Mutating a nanobody against a Salinicoccus YueH-like protein

The target is a YueH-like protein from Salinicoccus, possibly just one domain of it. The site is a helical surface where charged side chains surround small and hydrophobic ones.

Target sequence: MLQIQTSINDARMPVFIFPHEERNTYIVSIPDMNFSLEYSRALTEADQAEEIVLHLFNVMDEAACEAVARDITRATSTK

Starting nanobody: QVQLVESGGGSVQPGESLRLSCQASGRIFSDLTMAWYRQAPGKQRELVARISKNGGIKYGDSAWGRFTISRDNTRNTVYLQMTSLNVEDTAVYYCNGKLYVYEGDLTILDYWGRGTQVTVSS

Folding the sequences together gives this model.
């Protein structure tokens, strides 16, 4: 499991990233936003980011979506 | 580079429909996430609809089930079918394309059209 901090509207909040080995996915949880998402680890990093932004868009503005997706993809690509 | 050209705007009465089109130049259209945004006078630009390169769709609150986004990669074109238009839909509608690039970190490249006016008046 990975845990990172991200900044949304000047608030720092934890993001939990669970690699699901059997399904070959990441499960991302942001409990303070009541948000979760599962997406394929087989996607390229750019496609993973696009999937994350697609789902975050209803709960935060576009700039925040892109920043959070950058934080998540940076964490998962660094291993 | 990508150039985006909108068409299909115009003046209509409340309750009528319009179909907007946006044609992209270049070979990367199928790699773009495409979107429609709108901006009314004195208001902030807002998302109307978004369609990813893989077909994932997200509608903004303003669409309320009245608008449909679609894309045709063989014609390098994204569409916005607008129905049940009302005066609050009066705005300049902008086509947007985003290219997601990952080279050590995420970069998102934006391409914008010049916009097309939609006017709904009784």
């Amino acid at each position: 499991m990975l845990q990172i901090q991200t900044s949304i509207n000047d608030a720092r909040m934890p993001v939990f990233i669970f690699p699901h080995e059997e399904r070959n996915t990441y499960i991302v949880s942001i409990p303070d936003m009541n948000f979760s998402l599962e997406y394929s680890r087989a996607l390229t990093e750019a496609d993973q980011a696009e999937e994350i932004v697609l789902h975050l868009f209803n709960v935060m503005d576009e700039a925040a979506c892109e920043a959070v997706a950058r934080d998540i993809t940076r964490a998962t690509s660094t291993k | 580079q990508v150039q985006l050209v909108e068409s299909g705007g115009g003046s209509v009465q409340p309750g009528e429909s319009l179909r907007l089109s946006c044609q992209a130049s270049g070979r990367i259209f199928s790699d773009l996430t495409m979107a429609w945004y709108r901006q009314a006078p004195g208001k902030q630009r807002e998302l109307v609809a978004r369609i990813s390169k893989n077909g994932g769709i997200k509608y903004g609150d303003s669409a309320w089930g009245r608008f449909t986004i679609s894309r045709d990669n063989t014609r390098n074109t994204v569409y916005l079918q607008m129905t049940s238009l009302n005066v609050e839909d009066t705005a300049v509608y902008y086509c947007n394309g985003k290219l997601y690039v990952y080279e050590g970190d995420l970069t998102i490249l934006d391409y914008w059209g010049r916009g097309t006016q939609v006017t709904v008046s009784s």

All structures and binding changes here are computed, and none has been checked by measurement. Numbering runs sequentially along each chain, without an antibody numbering scheme.

At the start, the nanobody's CDR3 lies across the target from E45 to S77, CDR2 reaches target D47, E50, F57 and N58, and CDR1 meets target E50. Framework residues Y37 and L47 contact target E62 and F57, respectively. Every mutation is in the nanobody, and each candidate is built on and compared with the current lead, initially the starting sequence.

1. How would you characterise the impact of L106→Y on the bound state? Prediction: It is greatly destabilised. In CDR3, L106 packs against target A49, A69 and R70, and its backbone hydrogen-bonds to R70. With tyrosine, no reliable complex emerges. A space bordered by alanines may suit a compact aliphatic group better than a long, rigid ring.

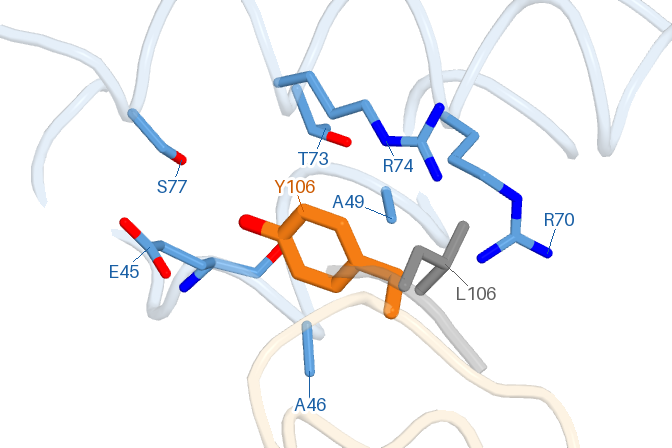
L106→Y near target A49, R70 and T73, with the old side chain gray, the new one orange and target residues blue. Here and below, any dashes link polar atoms that lie close in one sampled model; a bond that most other predictions lack is treated as absent in the text.

2. How would you describe the impact of V101→I on binding? Prediction: Negligible, most likely. This CDR3 position only grazes target A46 with either side chain, so the extra carbon apparently finds nothing to fill. The lead keeps valine.

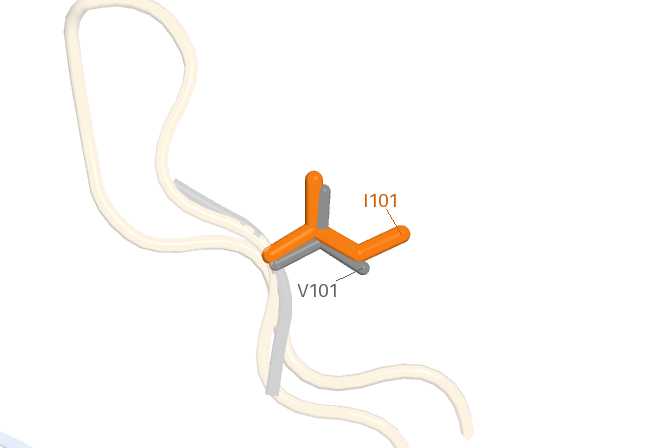
V101→I, with no target residue near enough to draw.

3. Does Y102→L help, hurt or make no difference? Prediction: It hurts. In CDR3, Y102 rests against target E45, A46 and S77 and hydrogen-bonds to S77 and the T73 backbone. Leucine retains only the E45 contact, and new packing between nanobody Y37 and target E62 does not compensate. Leucine probably lacks the reach and flat face to span this patch.

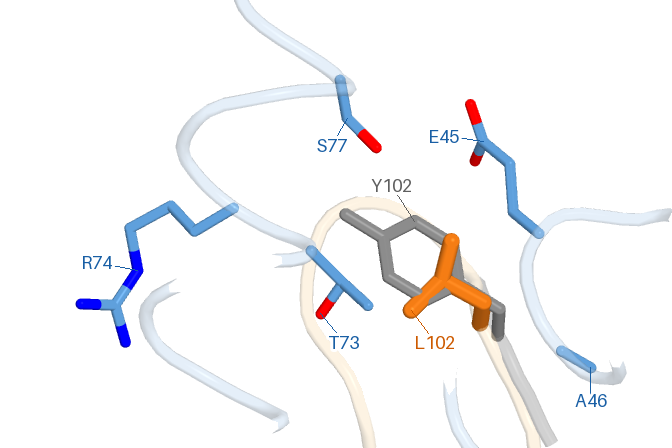
Y102→L beside target E45, A46, T73 and S77.

4. In which direction, if any, does Y100→R/D105→Q/I108→Y move binding? Prediction: Sharply downward. All three sit in CDR3: Y100 lies on target A46, A49 and E50, D105 forms a salt bridge with target R74, and I108 leans on target E66. The candidate cannot be placed on the target with confidence. It gives up a ring, removes a charge and adds bulk all at once, so no single mutation can be blamed.

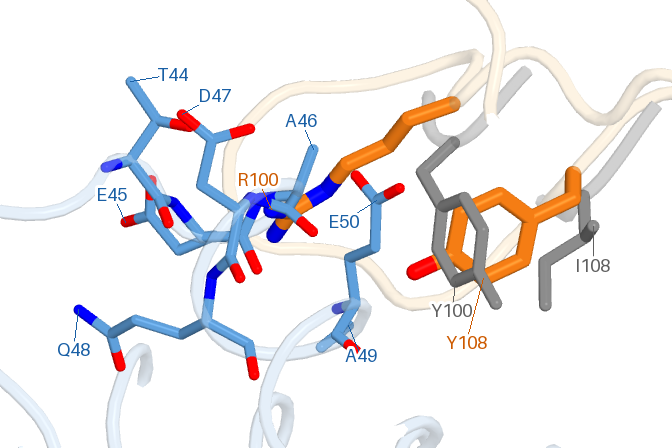
Y100→R and I108→Y laid onto the lead's pose, with target A46, A49 and E50 among the residues drawn.

5. What does L106→H do to the bound state? Prediction: It is strongly destabilised. Leucine's fit against target A49, A69 and R70 gives way to an uncertain pose. Histidine is smaller than tyrosine but also flat and partly polar, which suggests that shape and hydrophobicity matter here as well as size.

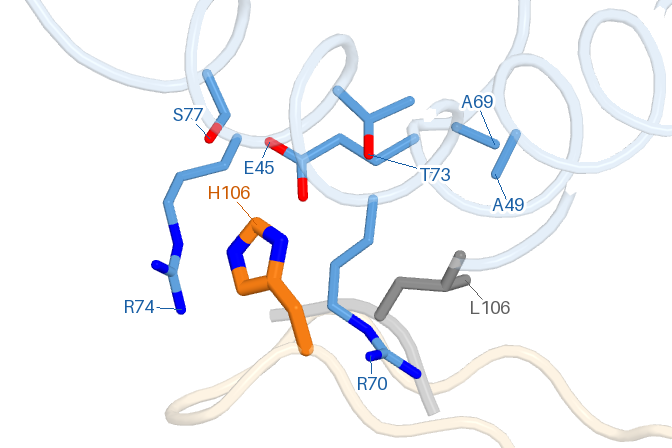
L106→H among target A49, A69, R70 and T73.

6. What is the impact of Y100→D on binding? Prediction: Very negative, most likely. No dependable binding arrangement is found. Aspartate cannot cover target A46 and A49 as the ring does, and its negative charge would sit next to target E50. Lost packing and repulsion could both contribute.

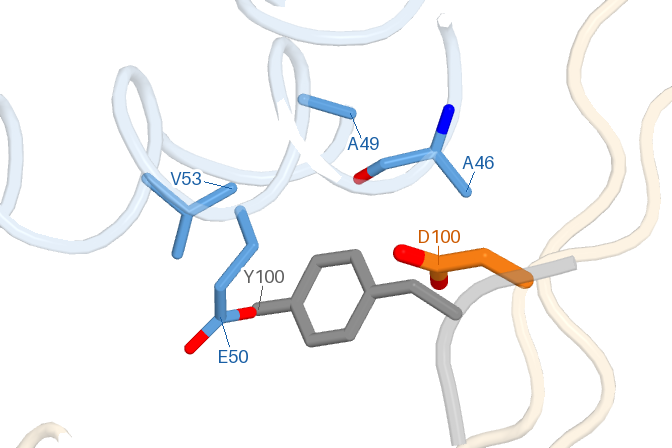
Y100→D facing target A46, A49, E50 and V53.

7. Rate K58→V/K98→T/L106→Q: helps, hurts or neutral? Prediction: Hurts badly. In the lead, K58 of CDR2 hydrogen-bonds to target N58, while K98 of CDR3 forms salt bridges with target E62 and E66. The candidate has no convincing pose. Threonine cannot make those salt bridges, and glutamine puts an amide into leucine's hydrophobic spot, but the individual effects cannot be separated.

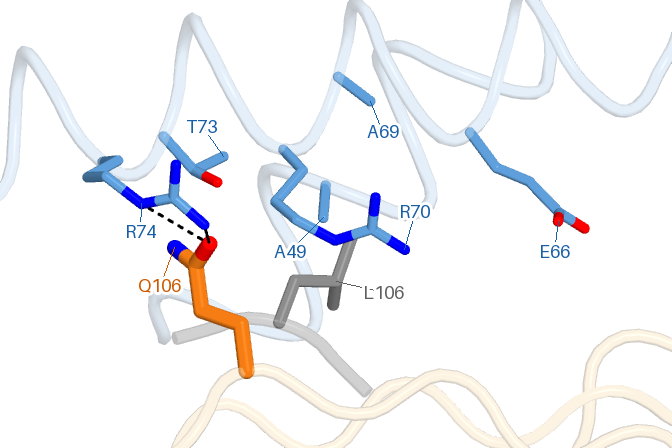
L106→Q near target A49, A69 and R70.

8. For D105→E, which way does binding move, if at all? Prediction: No directional change. Glutamate preserves both the packing on target R70 and the salt bridge with target R74. These long, flexible arginines can presumably accommodate either acid. The lead keeps aspartate.

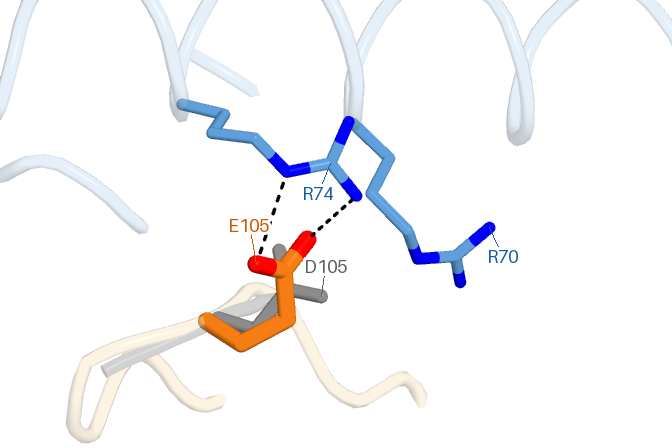
D105→E beside target R70 and R74.

9. How does D105→Y affect the bound state? Prediction: It is essentially unaltered, and the lead stands. Tyrosine loses the contacts with target R70 and R74 and makes no lasting replacement. The salt bridge therefore seems to contribute little, perhaps because water competes well for exposed charges.

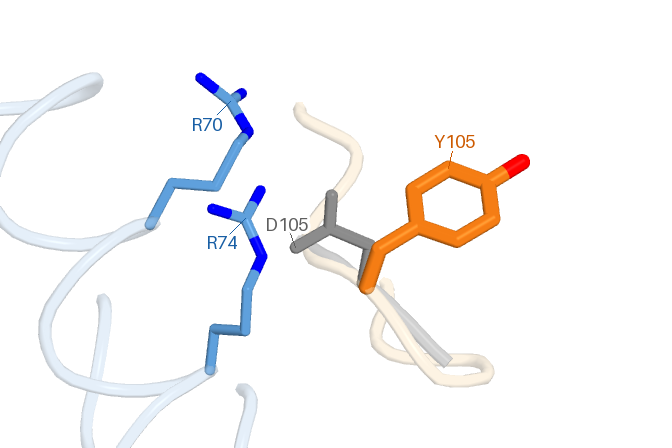
D105→Y with target R70 and R74.

10. How would you describe the effect of K58→I on binding? Prediction: Positive, most likely. This CDR2 position trades its hydrogen bond and packing with target N58 for packing against target L54 and F57. Covering those hydrophobic side chains with a branched hydrocarbon plausibly outweighs the lost polar contact. This candidate becomes the current lead.

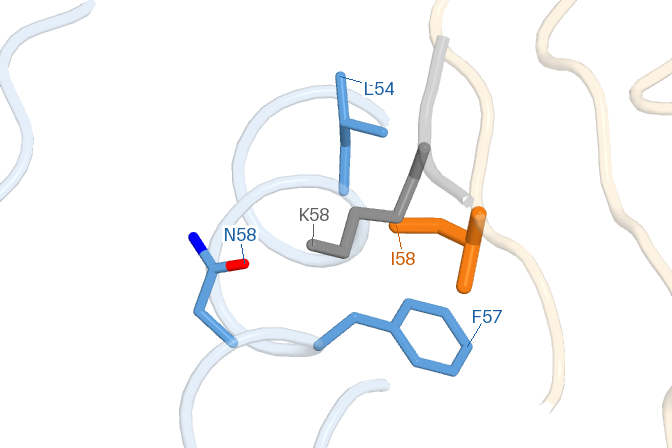
K58→I next to target L54, F57 and N58.

11. Is Y100→G helpful, harmful or neutral? Prediction: Very harmful. In the current lead, Y100 covers target A46, A49, E50 and V53, and with glycine the complex is no longer well defined. Glycine adds no charge, so repulsion is not needed to explain a loss here. Removing the ring seems sufficient, though a looser loop may contribute.

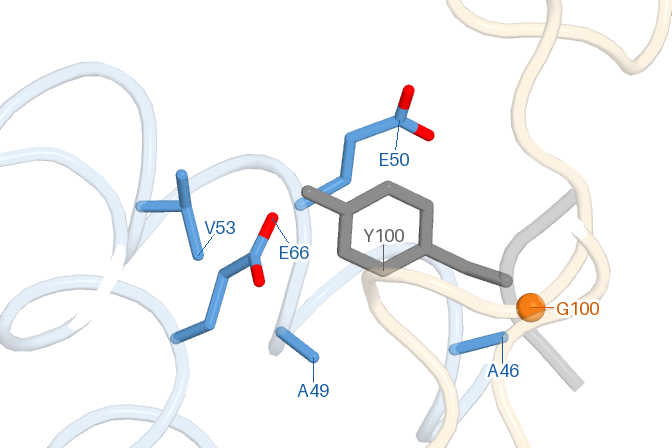
Y100→G laid onto the lead's pose, by target A46, A49, E50 and V53.

12. For M34→I/I58→K/Y100→F, what is the direction of any change in binding? Prediction: Downward. Position 34 in CDR1 makes no sustained target contact either way. Lysine at 58 gives up target L54 and F57 and only brushes target N58. F100 holds target A49, E50 and V53 but loses A46, while nanobody D105 gains packing on target R74. Undoing K58→I could explain the decline, so phenylalanine at 100 cannot be judged on its own.

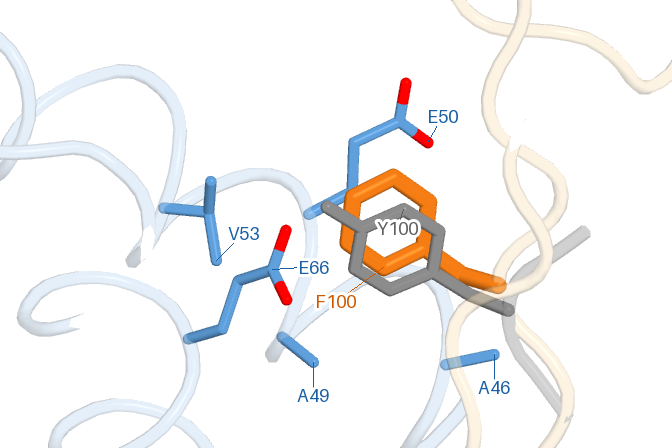
Y100→F against target A46, A49, E50 and V53.

13. How would you characterise the bound state after Y102→F? Prediction: It is stabilised. Removing the hydroxyl ends the hydrogen bonds to target T73 and S77, yet the ring packs against E45, A46, T73 and S77. Nanobody Y100 loses contact with target A46. Taken with the leucine result, this suggests that the ring is what counts, and that the hydrogen bonds may not repay the cost of stripping water from the hydroxyl. F102 joins I58 in the current lead.

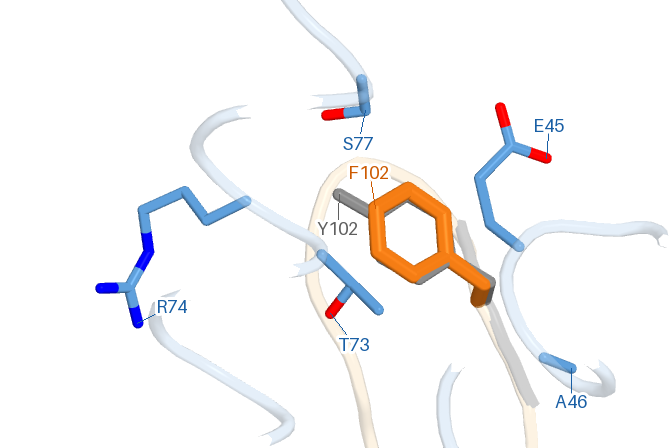
Y102→F among target E45, A46, T73 and S77.

14. What impact does T33→V/E103→D/L109→I have on binding? Prediction: Positive, most likely. In CDR1, valine packs against target E50 where the similarly shaped threonine made a hydrogen bond, and nanobody K53 now packs on E50 too. CDR3 positions 103 and 109 have no persistent target contact before or after. The visible changes centre on E50, but the other mutations could act through loop shape, so the credit stays with the set. All three enter the current lead.

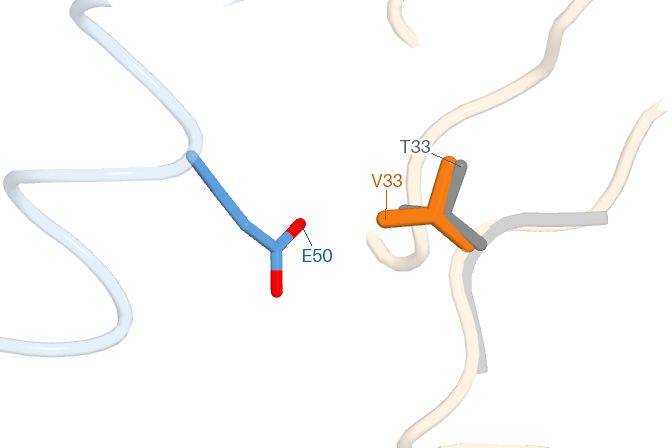
T33→V beside target E50.

15. Rate D31→E: helps, hurts or neutral? Prediction: Neutral. In CDR1, D31 only skims target E50, and glutamate makes no regular contact. The position appears too peripheral for this change to matter, and the lead keeps aspartate.

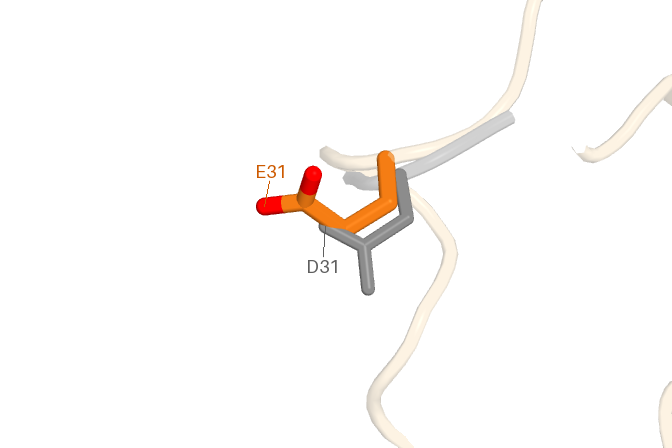
D31→E, with no target residue within drawing range.

16. Which way, if any, does I58→Y/K98→R/G104→L shift binding? Prediction: Steeply downward. Y58 keeps target F57 but loses L54. R98 forms salt bridges with target E62 and E66, where the current lead's lysine reaches only E62. In CDR3, L104 loses glycine's faint contact with target R74 and S77. The contacts alone do not explain so large a drop. A poor fit at 58 or loop strain from replacing glycine is possible, but neither is isolated.

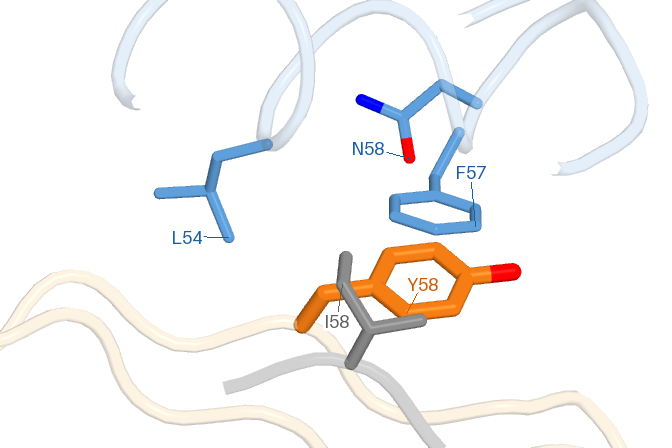
I58→Y near target L54, F57 and N58.

The best design overall is candidate 14, carrying T33→V/K58→I/Y102→F/E103→D/L109→I. It is predicted to bind far better than the starting nanobody, with a confidently modelled interface.

Final nanobody: QVQLVESGGGSVQPGESLRLSCQASGRIFSDLVMAWYRQAPGKQRELVARISKNGGIIYGDSAWGRFTISRDNTRNTVYLQMTSLNVEDTAVYYCNGKLYVFDGDLTIIDYWGRGTQVTVSS

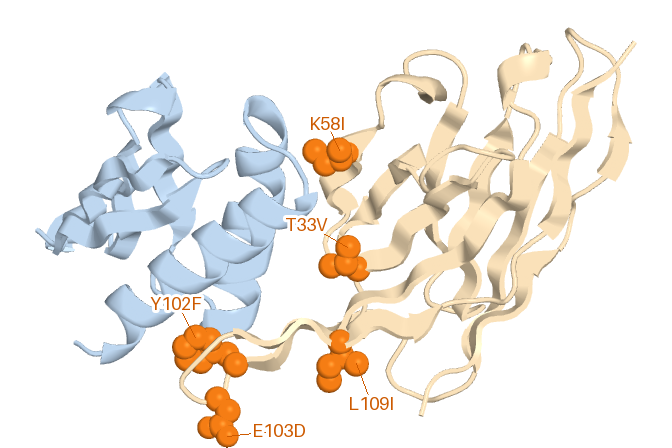
The whole final complex, with the target pale blue, the nanobody pale orange and side chains that differ from the start as orange spheres.

For this target, the predictions favor close hydrophobic packing, led by CDR3. Keep tyrosine at nanobody position 100 over target A49, E50 and V53, and leucine at 106 against target A49 and R70. Use phenylalanine at 102 across target E45, A46, T73 and S77, and isoleucine at 58 on target L54 and F57. Valine at 33 against target E50 is favored together with D103 and I109.

The modelled interface also pairs nanobody K53 with target D47 and E50, K98 and Y37 with target E62, L47 and R50 with target F57, and I108 with target E66, though none of these is tested individually. Position 105 tolerates either acid or tyrosine, and conservative changes at 31 and 101 matter little. The predictions argue against aspartate or glycine at 100, leucine at 102, tyrosine or histidine at 106, and lysine at 58.